Engineer: The target is a DUF1330 domain-containing protein from a Flavobacteriales bacterium. Its site is a helical stretch beside strands and loops, and our binder is a 77-residue minibinder.

Target sequence: MKAFGIFDVLSIHDEEGMARYREQVVPVVERFGGRYVAVGGPLEPVEGAERPTFPVIIEFPDMDCARAWYGSAEYAELKDLRHRSAHTQAYFLQAII

Starting binder: SEAVEKYQRYIRRKKRIIKRLAREKIEALKNAKSKKDRKEIIKSYNQRINYMAATMLFFIEKYKNALRELGLLPPNQ

The two are predicted to dock like this:
Amino acid sequence: MKAFGIFDVLSIHDEEGMARYREQVVPVVERFGGRYVAVGGPLEPVEGAERPTFPVIIEFPDMDCARAWYGSAEYAELKDLRHRSAHTQAYFLQAII
Amino acid sequence: SEAVEKYQRYIRRKKRIIKRLAREKIEALKNAKSKKDRKEIIKSYNQRINYMAATMLFFIEKYKNALRELGLLPPNQ
């Protein structure tokens, strides 16, 4: 069953760092079978008071691939760069199909 | 204003990065060994370009909001 990485970039305090992250992260995600299915806006709010700022959705073949990517040595330096450059939140979500 | 100039700078940087990625894509395709290789190159570079384009659009909206706060752009619905 597929898995989704659901990220939201809440604020950026080092835009140069985030630019480098965004430039370099796609091939690393792809190495673990991931693909980007949504990046940023525009958003159309339909209900509720809370809304994402810059959502990113990555699809993985399964939850194991998502975990392997996130915990990989290949991603570690980029994960650290993102953490230093921006405030984000994220979770993995298993698809029902 | 500082916000307007900041967002303009960010947008210009994203344009430069997208142009560079487009040139790199062309060069990688010249070196492709098979039809499968070409498809992989196209897919990977398009994802990187699309990610950067979405980032640029985000900063364009920030730029437009900064202009609205200064009274230089009407509200958008």
């Amino acid at each position: 069953m597929k898995a989704f990485g659901i990220f939201d970039v809440l604020s950026i305090h080092d835009e140069e760092g985030m630019a480098r992250y965004r430039e370099q992260v796609v091939p690393v995600v792809e190495r673990f079978g991931g693909r980007y299915v949504a990046v940023g806006g525009p958003l159309e709010p339909v209900e509720g008071a809370e809304r994402p700022t810059f959502p990113v959705i990555i699809e993985f073949p399964d939850m194991d691939c998502a975990r392997a990517w996130y915990g990989s040595a290949e991603y570690a330096e980029l994960k650290d760069l993102r953490h230093r450059s921006a405030h984000t939140q994220a979770y993995f979500l298993q698809a029902i199909i | 204003s500082e916000a307007v100039e900041k967002y303009q700078r960010y947008i210009r940087r994203k344009k430069r990065i997208i142009k560079r990625l487009a040139r790199e894509k062309i060069e990688a395709l010249k070196n492709a060994k098979s039809k499968k290789d070409r498809k992989e190159i196209i897919k990977s570079y398009n994802q990187r370009i699309n990610y950067m384009a979405a980032t640029m659009l985000f900063f364009i909206e920030k730029y437009k909001n900064a202009l609205r706060e200064l009274g230089l752009l009407p509200p958008n619905q």

How do they meet?

Analyst: The binder's first helix faces the target's acidic E15, E16 and E23. Its second covers a more hydrophobic patch, including target V25, V26, Y36, V39 and F54. All structures and outcomes here are computed, not measured.

Engineer: What is your verdict on the binder swaps Y10->F/A54->S?

Analyst: Unfavourable; predicted binding goes down. Originally, binder Y10 rests against target E15, and binder A54 against target V39. The mutant cannot be placed reliably, so contacts cannot tell us which swap hurts.

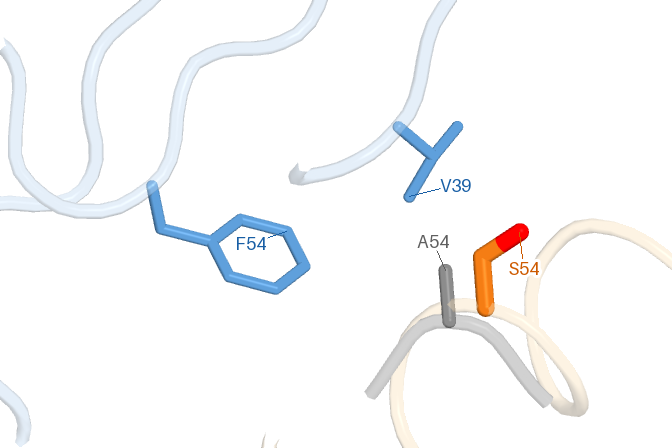
A54->S near target V39 and F54, with the old side chain gray, the new one orange and target residues blue. Only one of the repeated predictions is pictured each time, with dashes for its possible hydrogen bonds; the text follows the consensus of the predictions, so the two can differ.

Engineer: If built, would R13->K/K14->Y/R48->K beat the starting design?

Analyst: Probably not; it is predicted to fall short, with no dependable pose. Binder R13 starts out salt-bridged to target E15 and E16, and binder K14 to target E15, while binder R48 lies on target V26 and P27. Losing a positive charge beside those glutamates may contribute.

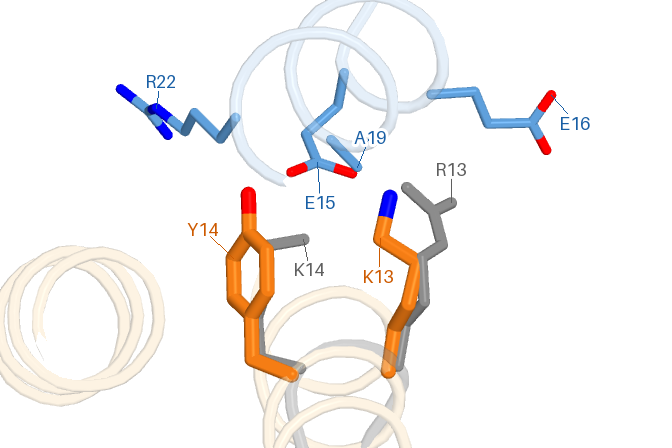
R13->K/K14->Y laid onto the earlier pose, near target E15, E16, A19 and R22.

Engineer: Is Y10->F/S44->R/Y51->F a stronger or weaker candidate?

Analyst: Stronger, by prediction, and it becomes the running best. Binder F10 now reaches target E16 and A19 as well as E15. Position 44 trades a hydrogen bond to target E30 for packing, and ring 51 keeps its neighbours. Binder K6 and Y7 engage target E15, while binder K14 and R20 lose their salt bridges. No single swap can take the credit.

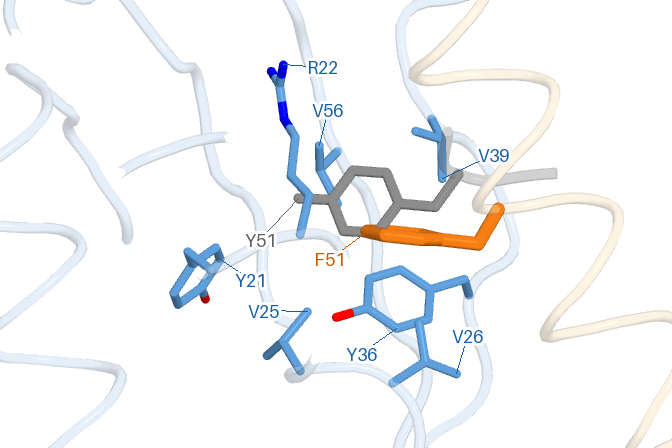
Y51->F among target R22, V25, V26, Y36 and V39.

Engineer: Briefly, what is the expected effect of R13->Y?

Analyst: It is expected to diminish binding sharply. In the running best, R13 bridges from the first helix to target E16 and E23. The mutant has no trustworthy placement, plausibly because neutral tyrosine cannot replace those charge pairs.

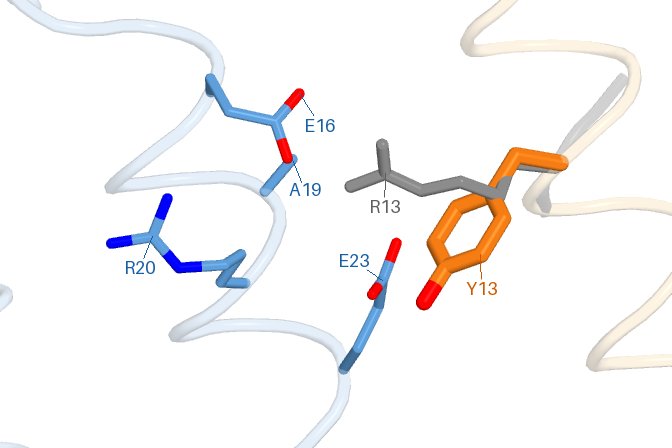
R13->Y laid onto the earlier pose, near target E16, A19, R20 and E23.

Engineer: Compared with the running best, does K14->F/F51->Y improve binding?

Analyst: Yes, predicted binding improves greatly, and both swaps stay. Binder K14 only grazes target R22, whereas phenylalanine settles against target A19 and E23. Restoring tyrosine at binder position 51 keeps the same packing partners. That suggests the new ring covers surface that lysine leaves open, though the restored hydroxyl may also help.

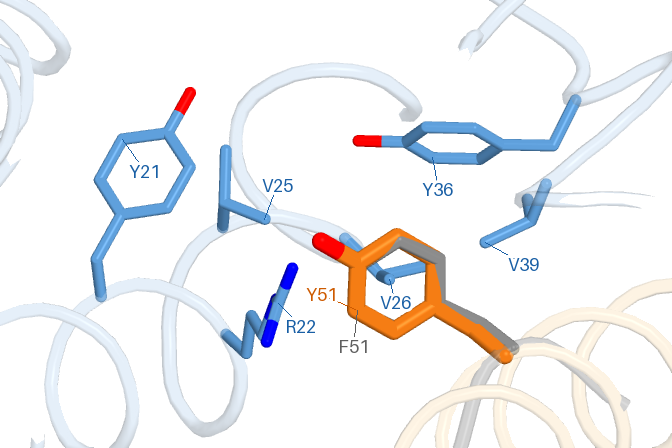
F51->Y among target R22, V25, V26, Y36 and V39.

Engineer: What verdict does M52->Q get?

Analyst: Favourable; modelled binding goes up, and the swap is kept. On the binder's second helix, methionine leans on target E23, while glutamine hydrogen-bonds to the backbone of target R22. Its amide probably suits this polar spot better.

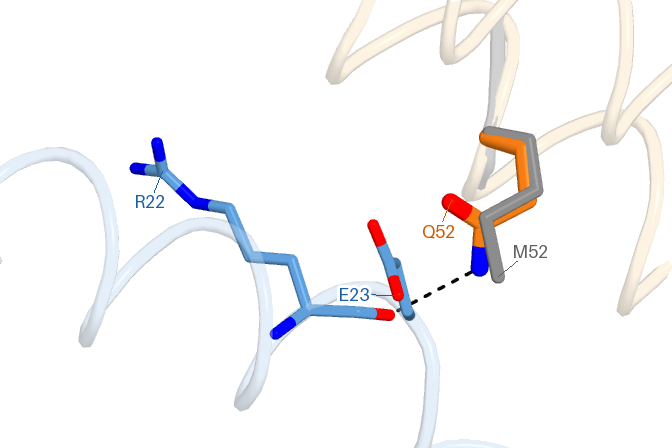
M52->Q beside target R22 and E23.

Engineer: Would I17->V/F58->L, once built, beat the running best?

Analyst: Probably not; the prediction puts it behind. Binder V17 still meets target E23, but leucine at 58 retains only target F54, losing the ring's contacts with target I12 and R22. A new salt bridge from binder K62 to target E15 apparently cannot make up for the smaller side chains.

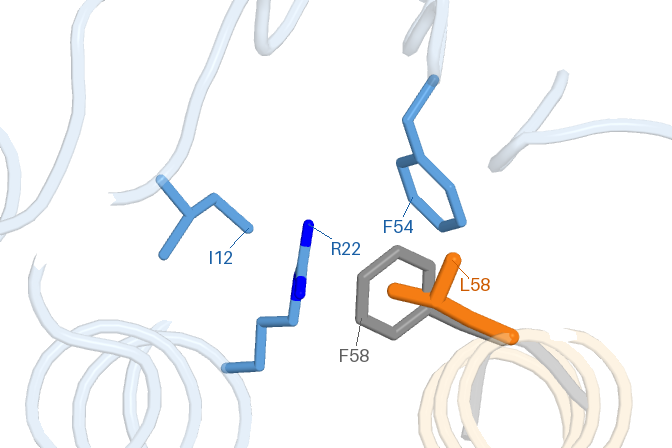
F58->L near target I12, R22 and F54.

Engineer: Does Q47->G/T55->S/F58->Y/K62->A make a stronger or weaker candidate?

Analyst: Weaker, the model suggests. Binder Q47 lies against target V26 and Y36 and hydrogen-bonds to target E30 and the Y36 backbone. Glycine gives all that up and may loosen the helix. Binder positions 55 and 58 keep their partners, and 62 loses only a faint touch on target E15, so glycine is the likeliest cause.

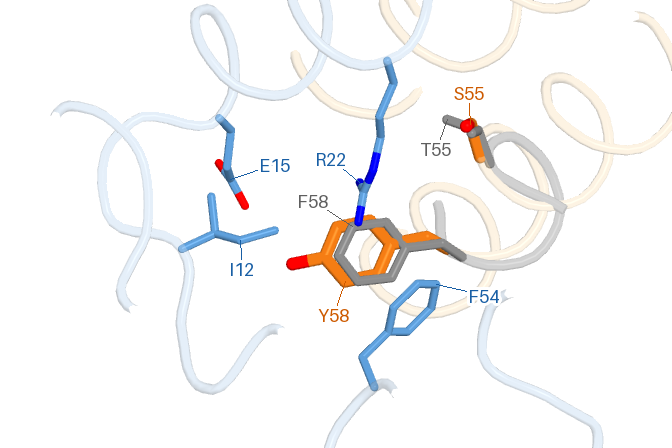
F58->Y/T55->S near target I12, E15, R22 and F54.

Engineer: What effect should I expect from R9->K?

Analyst: Essentially none on predicted binding, so R9 stays. Both side chains are positive, and neither holds a lasting contact with the target.

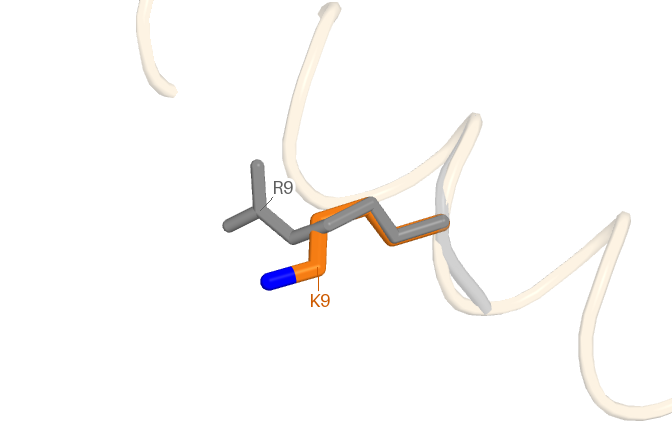
R9->K, with no target residue close enough to draw.

Engineer: Does R13->F/I17->M/R44->M improve on the running best?

Analyst: No, computed binding declines steeply. Binder F13 and M17 both touch target E23, but position 13 loses its salt bridges to target E16 and E23. Binder M44 scarcely reaches target E30, and binder Q47 stops packing against target Y36. Removing two arginines that face acidic residues is probably costly.

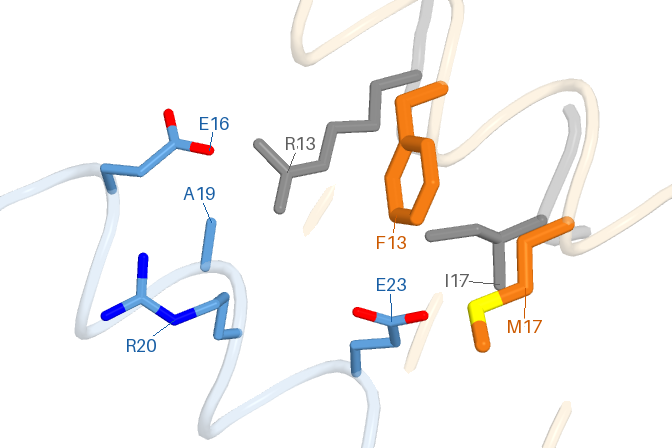
R13->F/I17->M near target E16, A19, R20 and E23.

Engineer: Your verdict on F14->Y/I18->L/Q47->H?

Analyst: Very unfavourable; predicted binding drops a long way, and the binder shifts position. Its residue 14 lets go of target A19 and E23, its residue 47 loses both packing and hydrogen bonds, and its R44 leaves target E30. Position 18 has no stable contact either way. With two interface positions changed together, I cannot say which drives the shift.

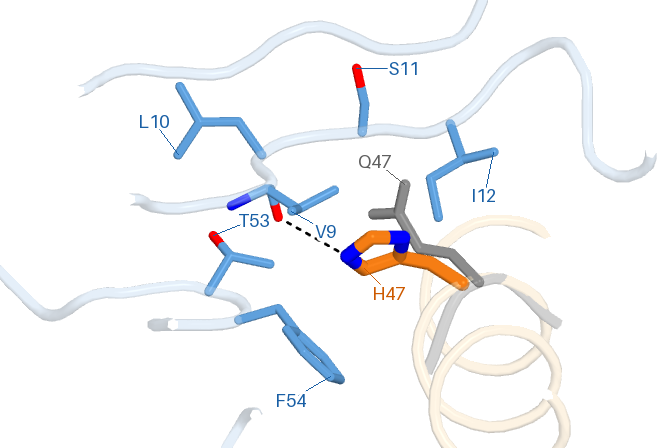
Q47->H with the old binder laid onto the new pose, near target V9, L10, S11, I12, T53 and F54.

Engineer: Assuming R12->E/E40->S were built, would it beat the running best?

Analyst: Probably not; it is predicted to fall far short. Neither binder position engages the target steadily before or after, so contacts do not explain this. Reversing a positive charge on the helix facing the target's glutamates is one possible cause.

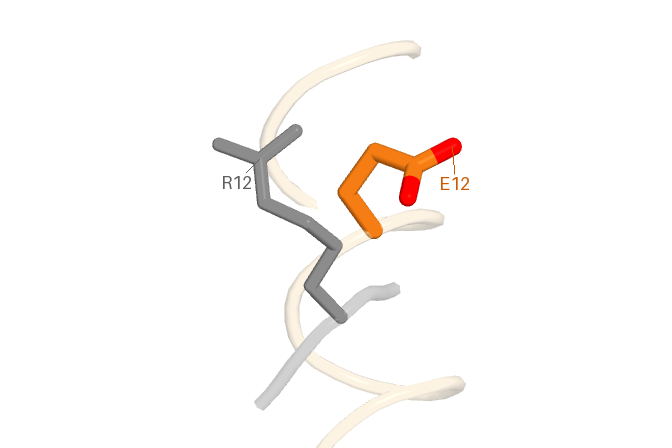
R12->E, with no target residue within drawing distance.

Engineer: Stronger or weaker with I17->V/A54->H/F58->Y?

Analyst: Much weaker, as modelled. Binder V17 keeps touching target E23, and binder H54 stays on target V39, adding a hydrogen bond to its backbone. However, binder Y58 holds only target F54, losing target I12 and R22. Tyrosine keeps those contacts in the earlier mutant, so the bulkier histidine may be displacing it here.

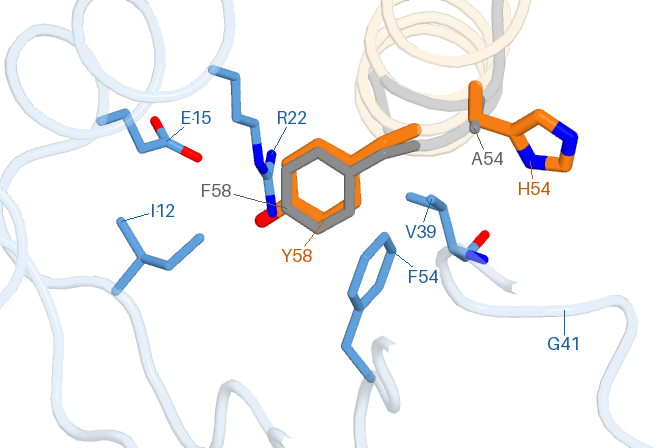
F58->Y/A54->H near target I12, R22, V39 and F54.

Engineer: In short, what should Y7->F/I17->E/Q47->D/F58->I do?

Analyst: It is expected to diminish binding greatly, and no convincing pose emerges. Judging from the old contacts, binder position 7 loses the hydroxyl that can bond to target E15, and position 58 loses its ring. The new acids at 17 and 47 would face target E23 and E30, which may repel them.

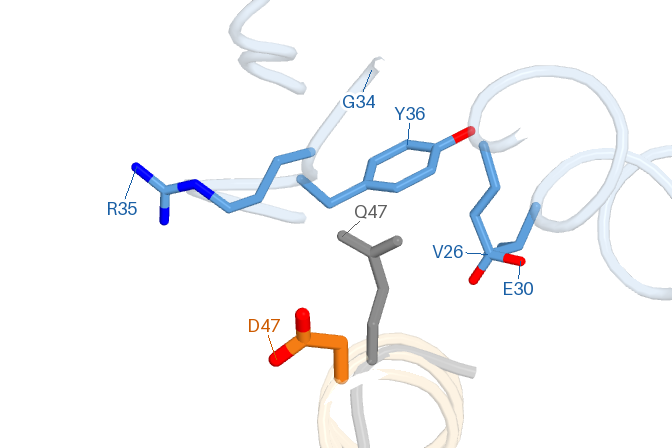
Q47->D laid onto the earlier pose, near target V26, E30, R35 and Y36.

Engineer: Against the running best, does I17->L/E24->Q/K43->D/P74->D bind better?

Analyst: Yes, predicted binding improves, and all four swaps carry forward. Leucine at 17 sits against target E23, as isoleucine does, and the other positions make no persistent target contact. The contacts leave the gain unexplained, although leucine generally suits a helix better than isoleucine.

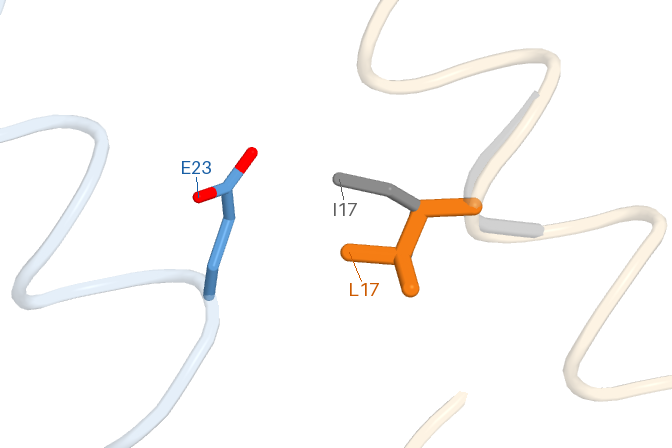
I17->L beside target E23.

Engineer: What verdict would you give A28->E?

Analyst: Neutral; predicted binding is about flat, and A28 stays. Neither side chain at this first-helix position has a regular partner on the target.

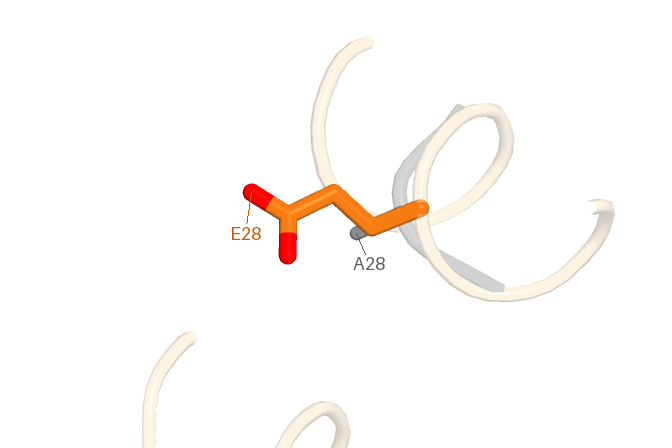
A28->E, with no target residue near enough to show.

Engineer: Which design is best overall?

Analyst: The one carrying Y10->F/K14->F/I17->L/E24->Q/K43->D/S44->R/M52->Q/P74->D. It is predicted to bind far better than the start, with a confidently modelled interface.

Final binder: SEAVEKYQRFIRRFKRLIKRLARQKIEALKNAKSKKDRKEIIDRYNQRINYQAATMLFFIEKYKNALRELGLLDPNQ

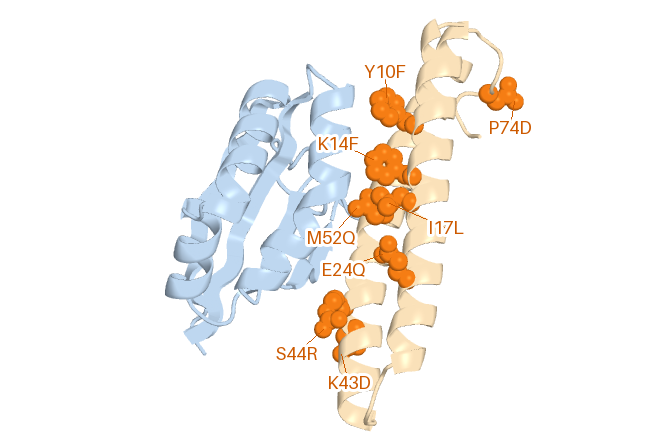
The final complex, with the target pale blue, the binder pale orange and side chains that differ from the start as orange spheres.

Engineer: What does this target want from a binder?

Analyst: On the first helix, the predictions favour positive and hydrogen-bonding groups facing the glutamates: binder K6 and Y7 at target E15, and especially binder R13 at target E16 and E23. Alongside, they favour phenylalanines at 10 and 14 over target A19, and leucine at 17 against target E23.

On the second helix, they favour aromatic Y51 and F58 on the target's hydrophobic patch, with small A54 between them. Glutamines at 47 and 52 bond to the target backbone, and arginines at 44 and 48 meet target E30.

They disfavour an aromatic replacement for binder R13. Mutants that replace Q47, shrink F58 or put acids at 12 or 17 also fare worse, though those swaps come with others, so their individual costs remain uncertain.